Scientist: The surface this antibody Fv covers on large ribosomal subunit protein uL23 takes in a helix near the N terminus, a lysine-bearing loop and the C-terminal stretch.

The target is: MASENNLIAYKTIVEPWITEAATEMAALNKYVFKVFNEADKNQIKRAVEELYKVKAISVRTINVPGKKRARGKIVGRKAGYKKAIVTLKEGDSIDIFGNK

The starting antibody is: VH: EVQLQESGPSLVKPSQTLSLTCSVTGDSVSDARWSWIRKFPGNKLEYMGYISYDGSTLYHPSLKSRISITRDTSKNQYYLQLNSVTTEDTATYYCASGNLSVWGAGTTVTVSS VL: DIVLTQSPATLSVTPGDSVSLSCRASQSIIRYLHWYQQKSHESPRLLIKYAKFLQSGIPSRFSGSGSGTDFTLSINSVETEDFGMYFCQQNFEGSWTFGGGTKLEIK

Here is the predicted structure of the unmutated complex.
């Protein structure tokens, strides 16, 4: 059970989003993560709860589309990504780098 | 409204185990993260650790060999045990919500022979 | 561990004065800095989280500013109920740490 949840977490969360803008979200008890495109809300909720040992009450996802990139006549794409905004239960918080 | 209250002995002898109780009202001890903090003479505060909603714990590295945080969901309480205390463990002990937004009143524990 | 250095250690003022309390971090903590008030024989009370967000029920004469390593708690027109200890606290990384405190006392 715990090891299966850990495997799901590693396949779900890419990294936390650490910016000054993220602190404004954290003040509302909301935390932003970059997640894999295939992750759904339930997987993200479980992953955050298992990684940070907090209770999440909602998850909102945002698909950020890729951008075209050109080098001469060759058009490539900067890959898109998925963001998750996770709202925690009042009283819970996430310390991004862990409390060691 | 969440409220926390510490209880336990005010005097503990060196080498004994310090045991404190935090009684929680207004939320379930199994539905959130709960913390212990202490304040030494001279106003130095130290974060001791927490217990999470699923019973897992995280401890300050300097205390890891001596500390235990546990809970009893039927009594809606969580507990601090600190083994092998010395006079340096004399402090006011606080329980608090996991994000430190709500604190108990604190209980002063003196470690003395 | 991230060290938080508060200055001054003691600040003596007359009610009605406006004051600023400093907290400096040993490394950047972005805005993961919180302010607490503790009066004699009371528990700490959260005033401001994430450097600048005033908590519900805290008077608007309190405000916070700063980012990175330098943070300020400001009290506009100190009232008699404001005297006591003020602590900053970081939850950016590692073990959470507190500053040594600033005592705000009547002149």
């Amino acid at each position: 059970m715990a090891s299966e949840n850990n495997l799901i977490a590693y396949k779900t969360i890419v990294e936390p989003w650490i910016t000054e803008a993220a602190t404004e979200m954290a003040a509302l008890n909301k935390y932003v993560f970059k997640v894999f495109n295939e992750a759904d809300k339930n997987q993200i909720k479980r992953a955050v709860e298992e990684l940070y040992k907090v209770k999440a009450i909602s998850v909102r996802t945002i698909n950020v589309p890729g951008k075209k990139r050109a080098r001469g006549k060759i058009v490539g794409r900067k890959a898109g990504y998925k963001k998750a905004i996770v709202t925690l239960k009042e009283g819970d918080s996430i310390d991004i780098f862990g409390n060691k | 409204e969440v409220q926390l209250q510490e209880s336990g002995p005010s005097l503990v002898k060196p080498s004994q185990t310090l045991s404190l109780t935090c009684s929680v009202t207004g939320d379930s001890v199994s539905d959130a993260r709960w913390s212990w903090i202490r304040k030494f003479p001279g106003n130095k505060l130290e974060y001791m650790g927490y217990i999470s909603y699923d019973g897992s714990t995280l401890y300050h590295p300097s205390l890891k060999s001596r500390i235990s945080i546990t809970r009893d969901t039927s009594k809606n309480q969580y507990y601090l045990q600190l083994n092998s205390v010395t006079t340096e463990d004399t402090a006011t002990y606080y329980c608090a919500s996991g994000n430190l937004s709500v604190w108990g009143a604190g209980t002063t524990v003196t470690v003395s022979s | 561990d991230i060290v938080l250095t508060q200055s001054p250690a003691t600040l003596s003022v007359t009610p009605g004065d406006s004051v600023s309390l400093s907290c400096r971090a040993s490394q950047s903590i972005i805005r993961y800095l919180h302010w607490y008030q503790q009066k004699s024989h009371e528990s700490p009370r959260l005033l401001i989280k994430y450097a600048k967000f005033l908590q519900s029920g805290i008077p608007s004469r309190f405000s916070g500013s700063g980012s990175g390593t330098d943070f300020t708690l400001s009290i506009n027109s100190v009232e008699t109920e404001d005297f006591g200890m003020y602590f900053c606290q970081q939850n950016f990384e590692g073990s959470w740490t507190f500053g040594g405190g600033t005592k705000l006392e009547i002149k």

How should I read the comparisons?

Colleague: Structures and binding changes alike come from a model's predictions, not from measurements. HC and LC mark the antibody's heavy and light chains, and unprefixed residues are the target's. Numbering is sequential along each chain. Each round is compared with the baseline, the best design so far.

Scientist: What happens with HC D31N in CDR-H1 and LC Y50D in CDR-L2?

Colleague: Predicted binding is greatly reduced, and the antibody has no reliable placement. HC D31 loses the charge that pairs with K55. LC Y50, which lies against T23, A26 and A27 and hydrogen-bonds to Y31, becomes a short acid. Either loss could be responsible.

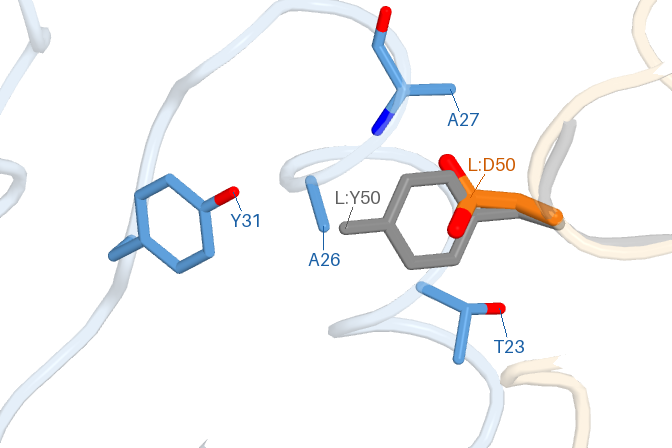
LC Y50D is overlaid on the earlier pose, with the old side chain gray, the new one orange and target T23, A26, A27 and Y31 blue. Only one of the repeated predictions is pictured each time, with dashes for its possible hydrogen bonds; the text counts only contacts that most of the models share.

Scientist: And HC D27E with HC R33Y, both in CDR-H1?

Colleague: That pair is predicted to bind far worse, with an uncertain pose. HC D27 forms a salt bridge with K89, which glutamate could in principle keep. HC R33 hydrogen-bonds to the backbones of Y52 and S93, so its replacement seems the likelier cause.

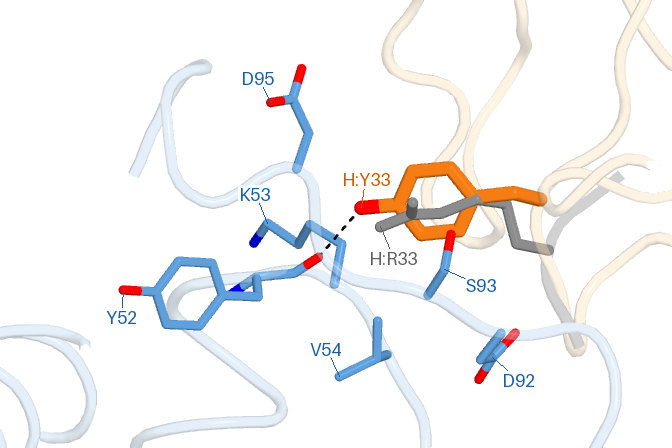
HC R33Y is shown with target Y52, D92, S93 and D95.

Scientist: What about LC I30Q and LC R31H in CDR-L1?

Colleague: Predicted binding falls sharply, and no dependable pose emerges. Both original residues rest against E20, and LC R31 also forms a salt bridge with it. Histidine, shorter and mostly neutral, probably cannot replace that pairing.

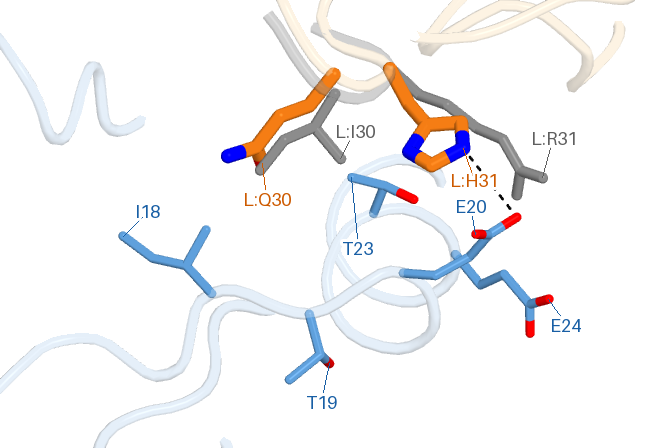
LC R31H and LC I30Q appear with target I18, E20 and T23.

Scientist: How do HC A32V in CDR-H1 and LC E93A in CDR-L3 fare?

Colleague: Predicted binding is improved, and both swaps enter the baseline. Where alanine only grazes K89 and D92, valine nestles against them and G91, plausibly filling spare room. LC A93 gives up most contact with F97 but also removes a charge. Elsewhere, LC W96 gains a hydrogen bond to D95 and HC D31 loses one to K89. Neither swap can take sole credit.

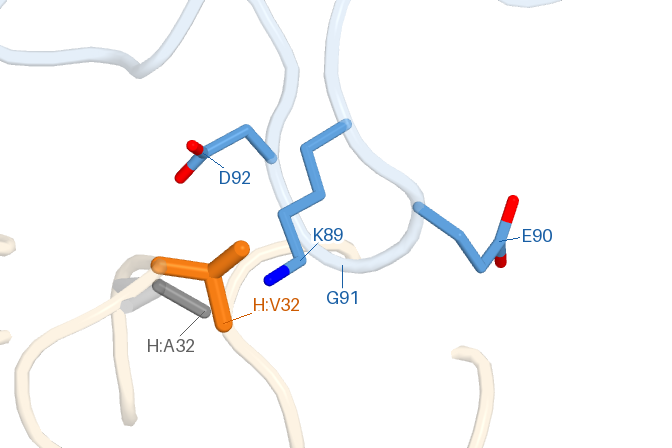
HC A32V is shown with target K89, G91 and D92.

Scientist: What comes of LC Y32W in CDR-L1 with LC G94D in CDR-L3?

Colleague: The variant is predicted to bind much worse. Tryptophan keeps tyrosine's contact with I96 but trades T23 for A26 and Y31, while LC position 94 still only skims G98 and N99. These contacts don't explain so large a drop, though losing glycine may strain the loop.

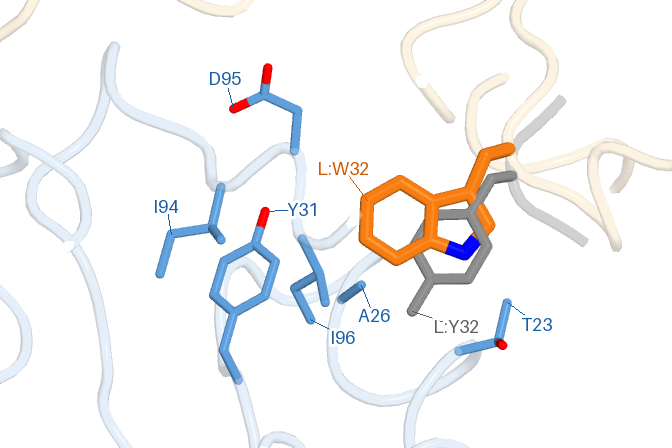
LC Y32W appears with target T23, A26, Y31 and I96.

Scientist: And HC N99Y in CDR-H3 with LC I30W in CDR-L1?

Colleague: Predicted binding is greatly reduced, leaving the pose unresolved. In the baseline, HC N99 hydrogen-bonds to E90 and, backbone to backbone, to G91, while LC I30 touches E20. Bulky rings may not fit one or both sites.

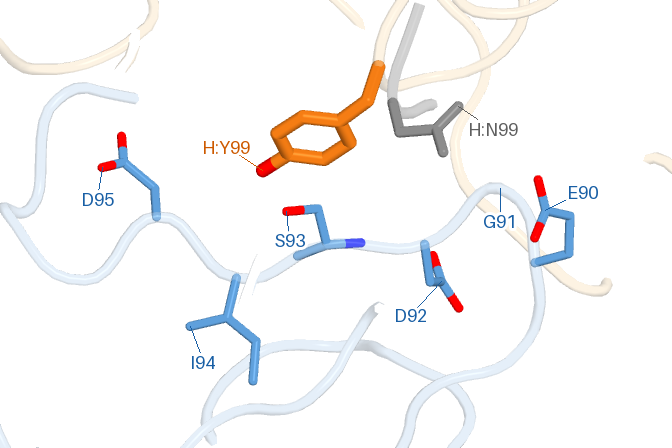
HC N99Y is shown with target E90, G91 and D92.

Scientist: What about HC V32L in CDR-H1 and HC S56N in CDR-H2?

Colleague: Predicted binding is essentially unchanged, so the baseline stays. Leucine covers the same residues as valine, and asparagine makes fuller contact with K53. HC R33 gains packing, but hydrogen bonds to the Y52 and K53 backbones disappear, perhaps cancelling the gains.

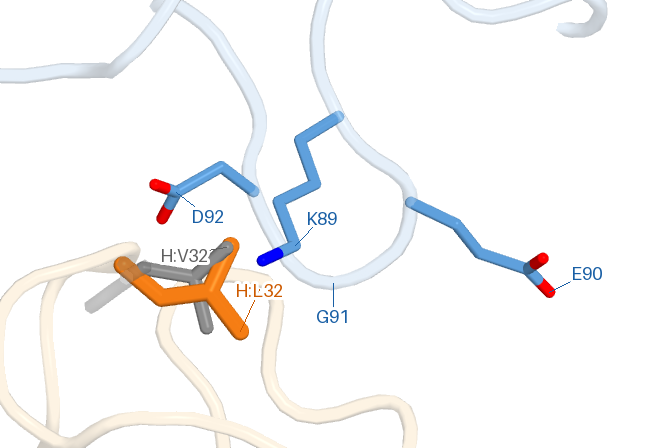
HC V32L appears with target K89, G91 and D92.

Scientist: How does the round with HC S52I in CDR-H2 and LC F53E in CDR-L2 go?

Colleague: It gives far worse predicted binding and no trustworthy pose. Isoleucine lacks the hydroxyl that HC S52 offers the K53 backbone. LC F53 lies against E24 and A27, where glutamate could be repelled by E24.

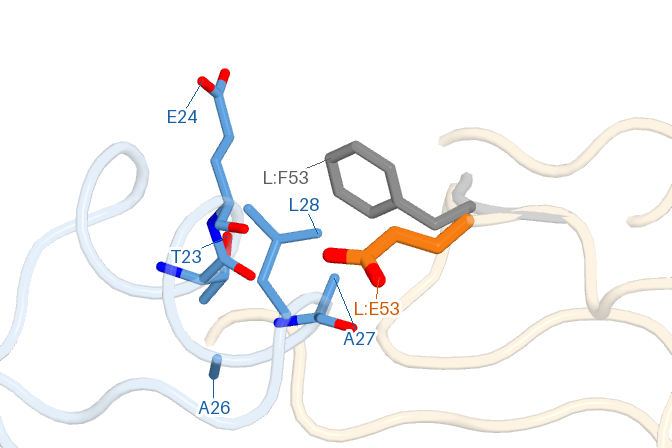
LC F53E is overlaid on the earlier pose beside target E24 and A27.

Scientist: And HC S101E in CDR-H3 with LC K52R in CDR-L2?

Colleague: This design is predicted to bind worse. Arginine preserves the salt bridge to E24, but glutamate puts a negative charge near E90, which serine hardly reaches. That repulsion may contribute, as may a lost hydrogen bond between LC W96 and D95.

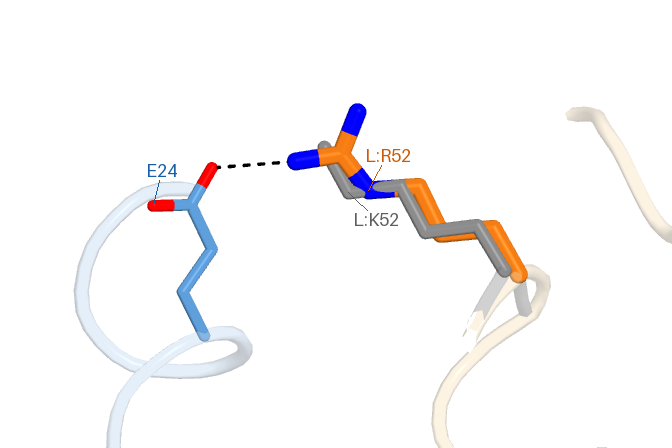
LC K52R is shown with target E24.

Scientist: What if HC R33Y comes with HC S52G?

Colleague: Predicted binding is again greatly reduced, with the placement uncertain. The original residues hydrogen-bond to the backbone at Y52, K53 and S93. Glycine has no side chain to offer, and a rigid tyrosine probably cannot mimic arginine's several donors.

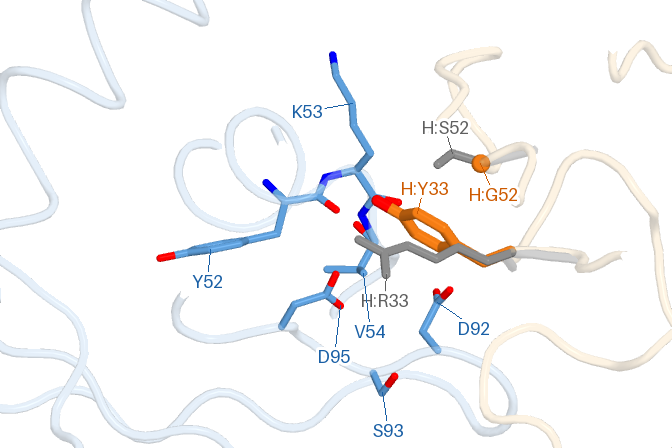
HC R33Y and HC S52G are overlaid on the earlier pose near target Y52, K53 and S93.

Scientist: What about HC N99E with LC Y32A?

Colleague: The pair is predicted to bind far worse and finds no convincing pose. Glutamate would put an acid where HC N99 hydrogen-bonds to E90, and alanine removes the ring lying against T23 and I96. Both could hurt.

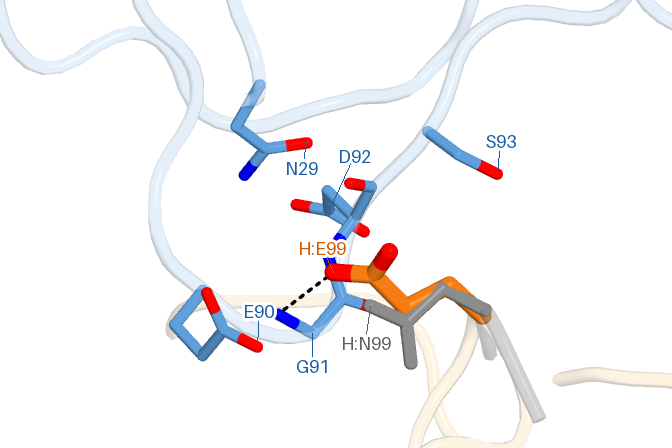
HC N99E appears with target E90, G91 and D92.

Scientist: And HC Y53E in CDR-H2 with LC I30K?

Colleague: Predicted binding drops steeply, and the new contacts can't be trusted. HC Y53 spreads across K53, V54 and K55, while LC I30 meets E20. Both new charges look complementary, so the result suggests that packing matters more at one or both sites.

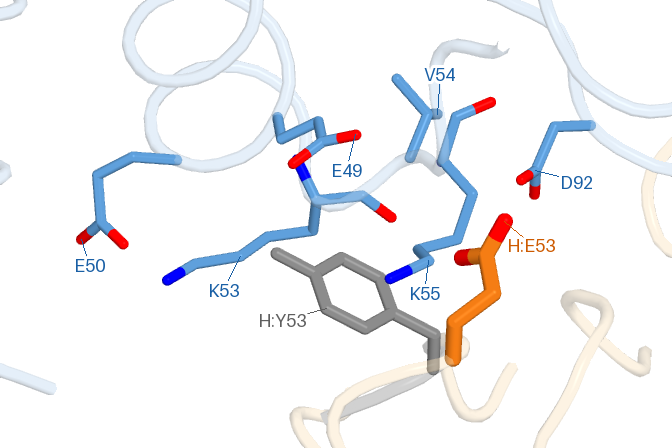
HC Y53E is overlaid on the earlier pose near target K53, V54 and K55.

Scientist: What does LC W96Y in CDR-L3 do alone?

Colleague: It leaves predicted binding about the same and isn't kept. Tyrosine still rests against D95 but lacks tryptophan's hydrogen bond to it, suggesting that this particular bond adds little.

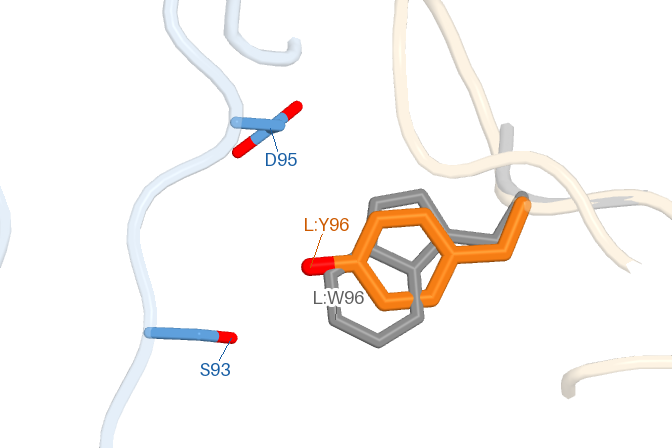
LC W96Y is shown with target S93 and D95.

Scientist: How about HC S97W in CDR-H3 with LC Y50F in CDR-L2?

Colleague: The variant is predicted to bind better and becomes the baseline. Serine scarcely reaches G91, whereas tryptophan covers E90 and G91. Phenylalanine loses the hydrogen bond to Y31 but stays against A26 and A27, so the ring may matter more than the hydroxyl. HC L58 also gains contact with K100, and LC G94 a backbone hydrogen bond with F97. The swaps' separate effects are unknown.

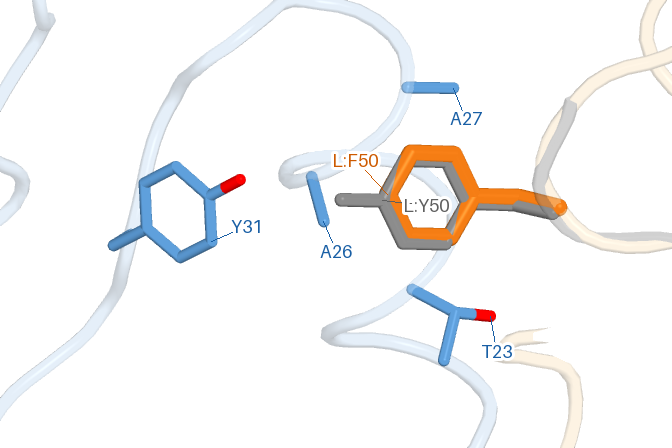
LC Y50F appears with target T23, A26, A27 and Y31.

Scientist: And HC G98Y in CDR-H3 with LC N91R in CDR-L3?

Colleague: Predicted binding is reduced. Tyrosine keeps the backbone bond to G91 and adds contacts with D92, S93 and D95, while LC position 91 remains marginal. However, the baseline's HC R33 salt bridge moves from D95 to D92, and HC V32 and HC S52 lose some packing. The added bulk may displace its neighbours.

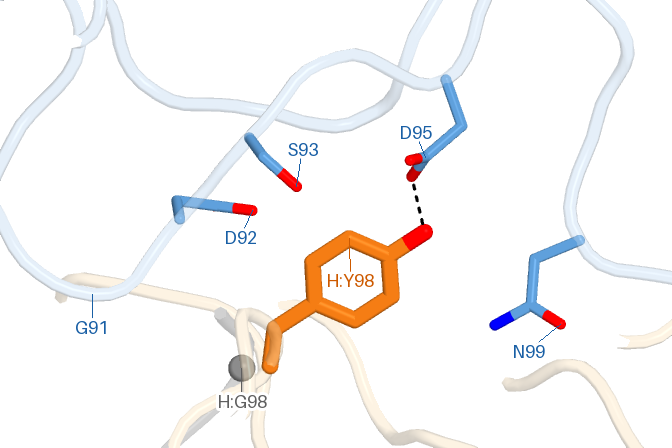
HC G98Y is shown with target G91, D92, S93 and D95.

Scientist: What follows from HC R33L with HC S52N?

Colleague: Much worse predicted binding, without a settled pose. Leucine cannot supply arginine's side-chain hydrogen bonds or its salt bridge to D95, and asparagine may not fit serine's place by K53. Every replacement of HC R33 so far fares badly, though always alongside another swap.

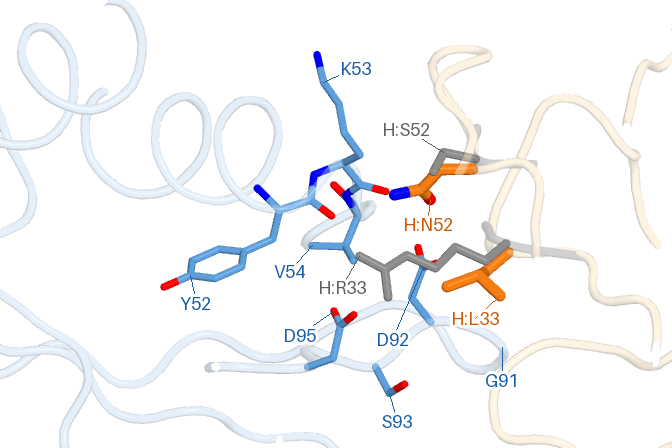
HC R33L and HC S52N are overlaid on the earlier pose near target Y52, K53, S93 and D95.

Scientist: What does LC W96R do alone?

Colleague: It improves predicted binding and joins the baseline. Arginine keeps the packing against D95 and adds a salt bridge to it, plus a hydrogen bond to S93. LC N91 now bonds to D95 too, and CDR-L1 gains contact with I18 and I96. Since tyrosine here changes little, positive charge is a plausible reason.

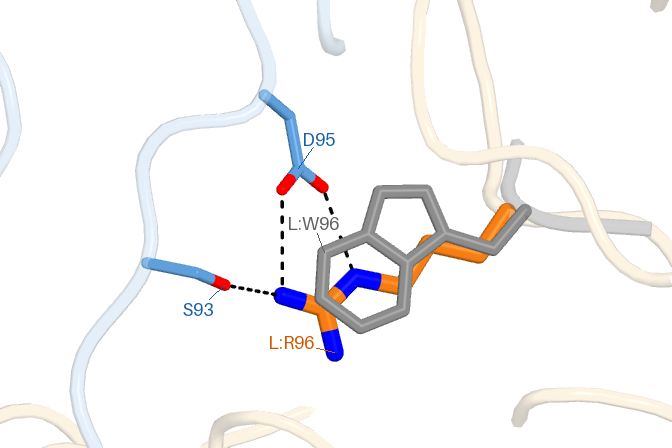
LC W96R appears with target S93 and D95.

Scientist: And HC N99G with LC R31S?

Colleague: That design is predicted to bind far worse. HC positions 98 and 99 both lose their backbone bonds to G91, perhaps because glycine loosens the loop. LC S31 still touches T23 but offers E20 a hydrogen bond in place of a salt bridge, and framework residue LC S67 loses its bond to E20.

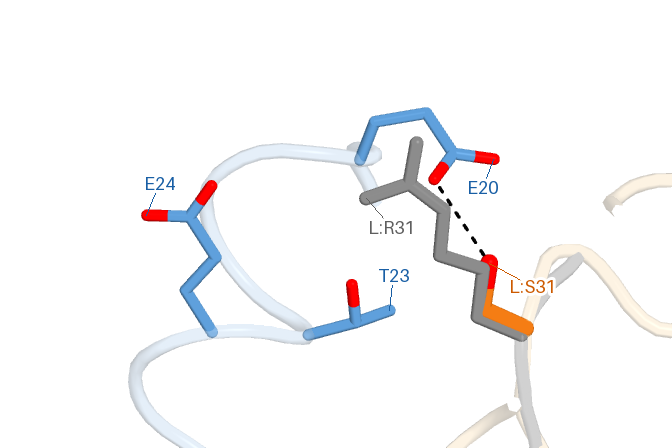
LC R31S is shown with target E20, T23 and E24.

Scientist: Which design is best overall?

Colleague: The one carrying HC A32V, HC S97W, LC Y50F, LC E93A and LC W96R, which is predicted to bind far better than the start.

Its sequence is: VH: EVQLQESGPSLVKPSQTLSLTCSVTGDSVSDVRWSWIRKFPGNKLEYMGYISYDGSTLYHPSLKSRISITRDTSKNQYYLQLNSVTTEDTATYYCAWGNLSVWGAGTTVTVSS VL: DIVLTQSPATLSVTPGDSVSLSCRASQSIIRYLHWYQQKSHESPRLLIKFAKFLQSGIPSRFSGSGSGTDFTLSINSVETEDFGMYFCQQNFAGSRTFGGGTKLEIK

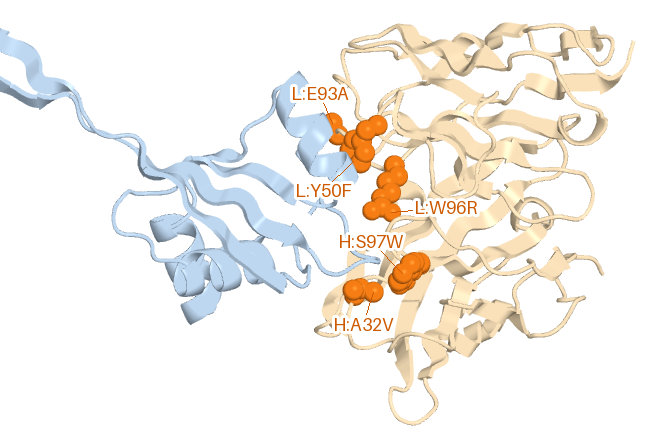
The final complex shows the target in pale blue and the binder in pale orange, with side chains that differ from the start as orange spheres.

Scientist: So what does this target want from a binder?

Colleague: Along the C-terminal stretch, the predictions favor arginine at LC 96 facing S93 and D95, the only gain traced to a single swap. They also favor valine or leucine at HC 32 and tryptophan at HC 97 around G91, with HC G98 and HC N99 bonding to its backbone.

Around the lysine-bearing loop, they favor HC R33 and HC S52 as partners for the target's backbone, and a ring at HC 53. On the helix, they favor positive side chains at LC 31 and LC 52 facing E20 and E24, with packing from LC I30, LC Y32, LC F50 and LC F53.

They disfavor acids near E90 or in place of those rings, and extra bulk at HC 98 or HC 99, even where it adds contacts. Most of these preferences rest on paired swaps, so they are less certain for any one position.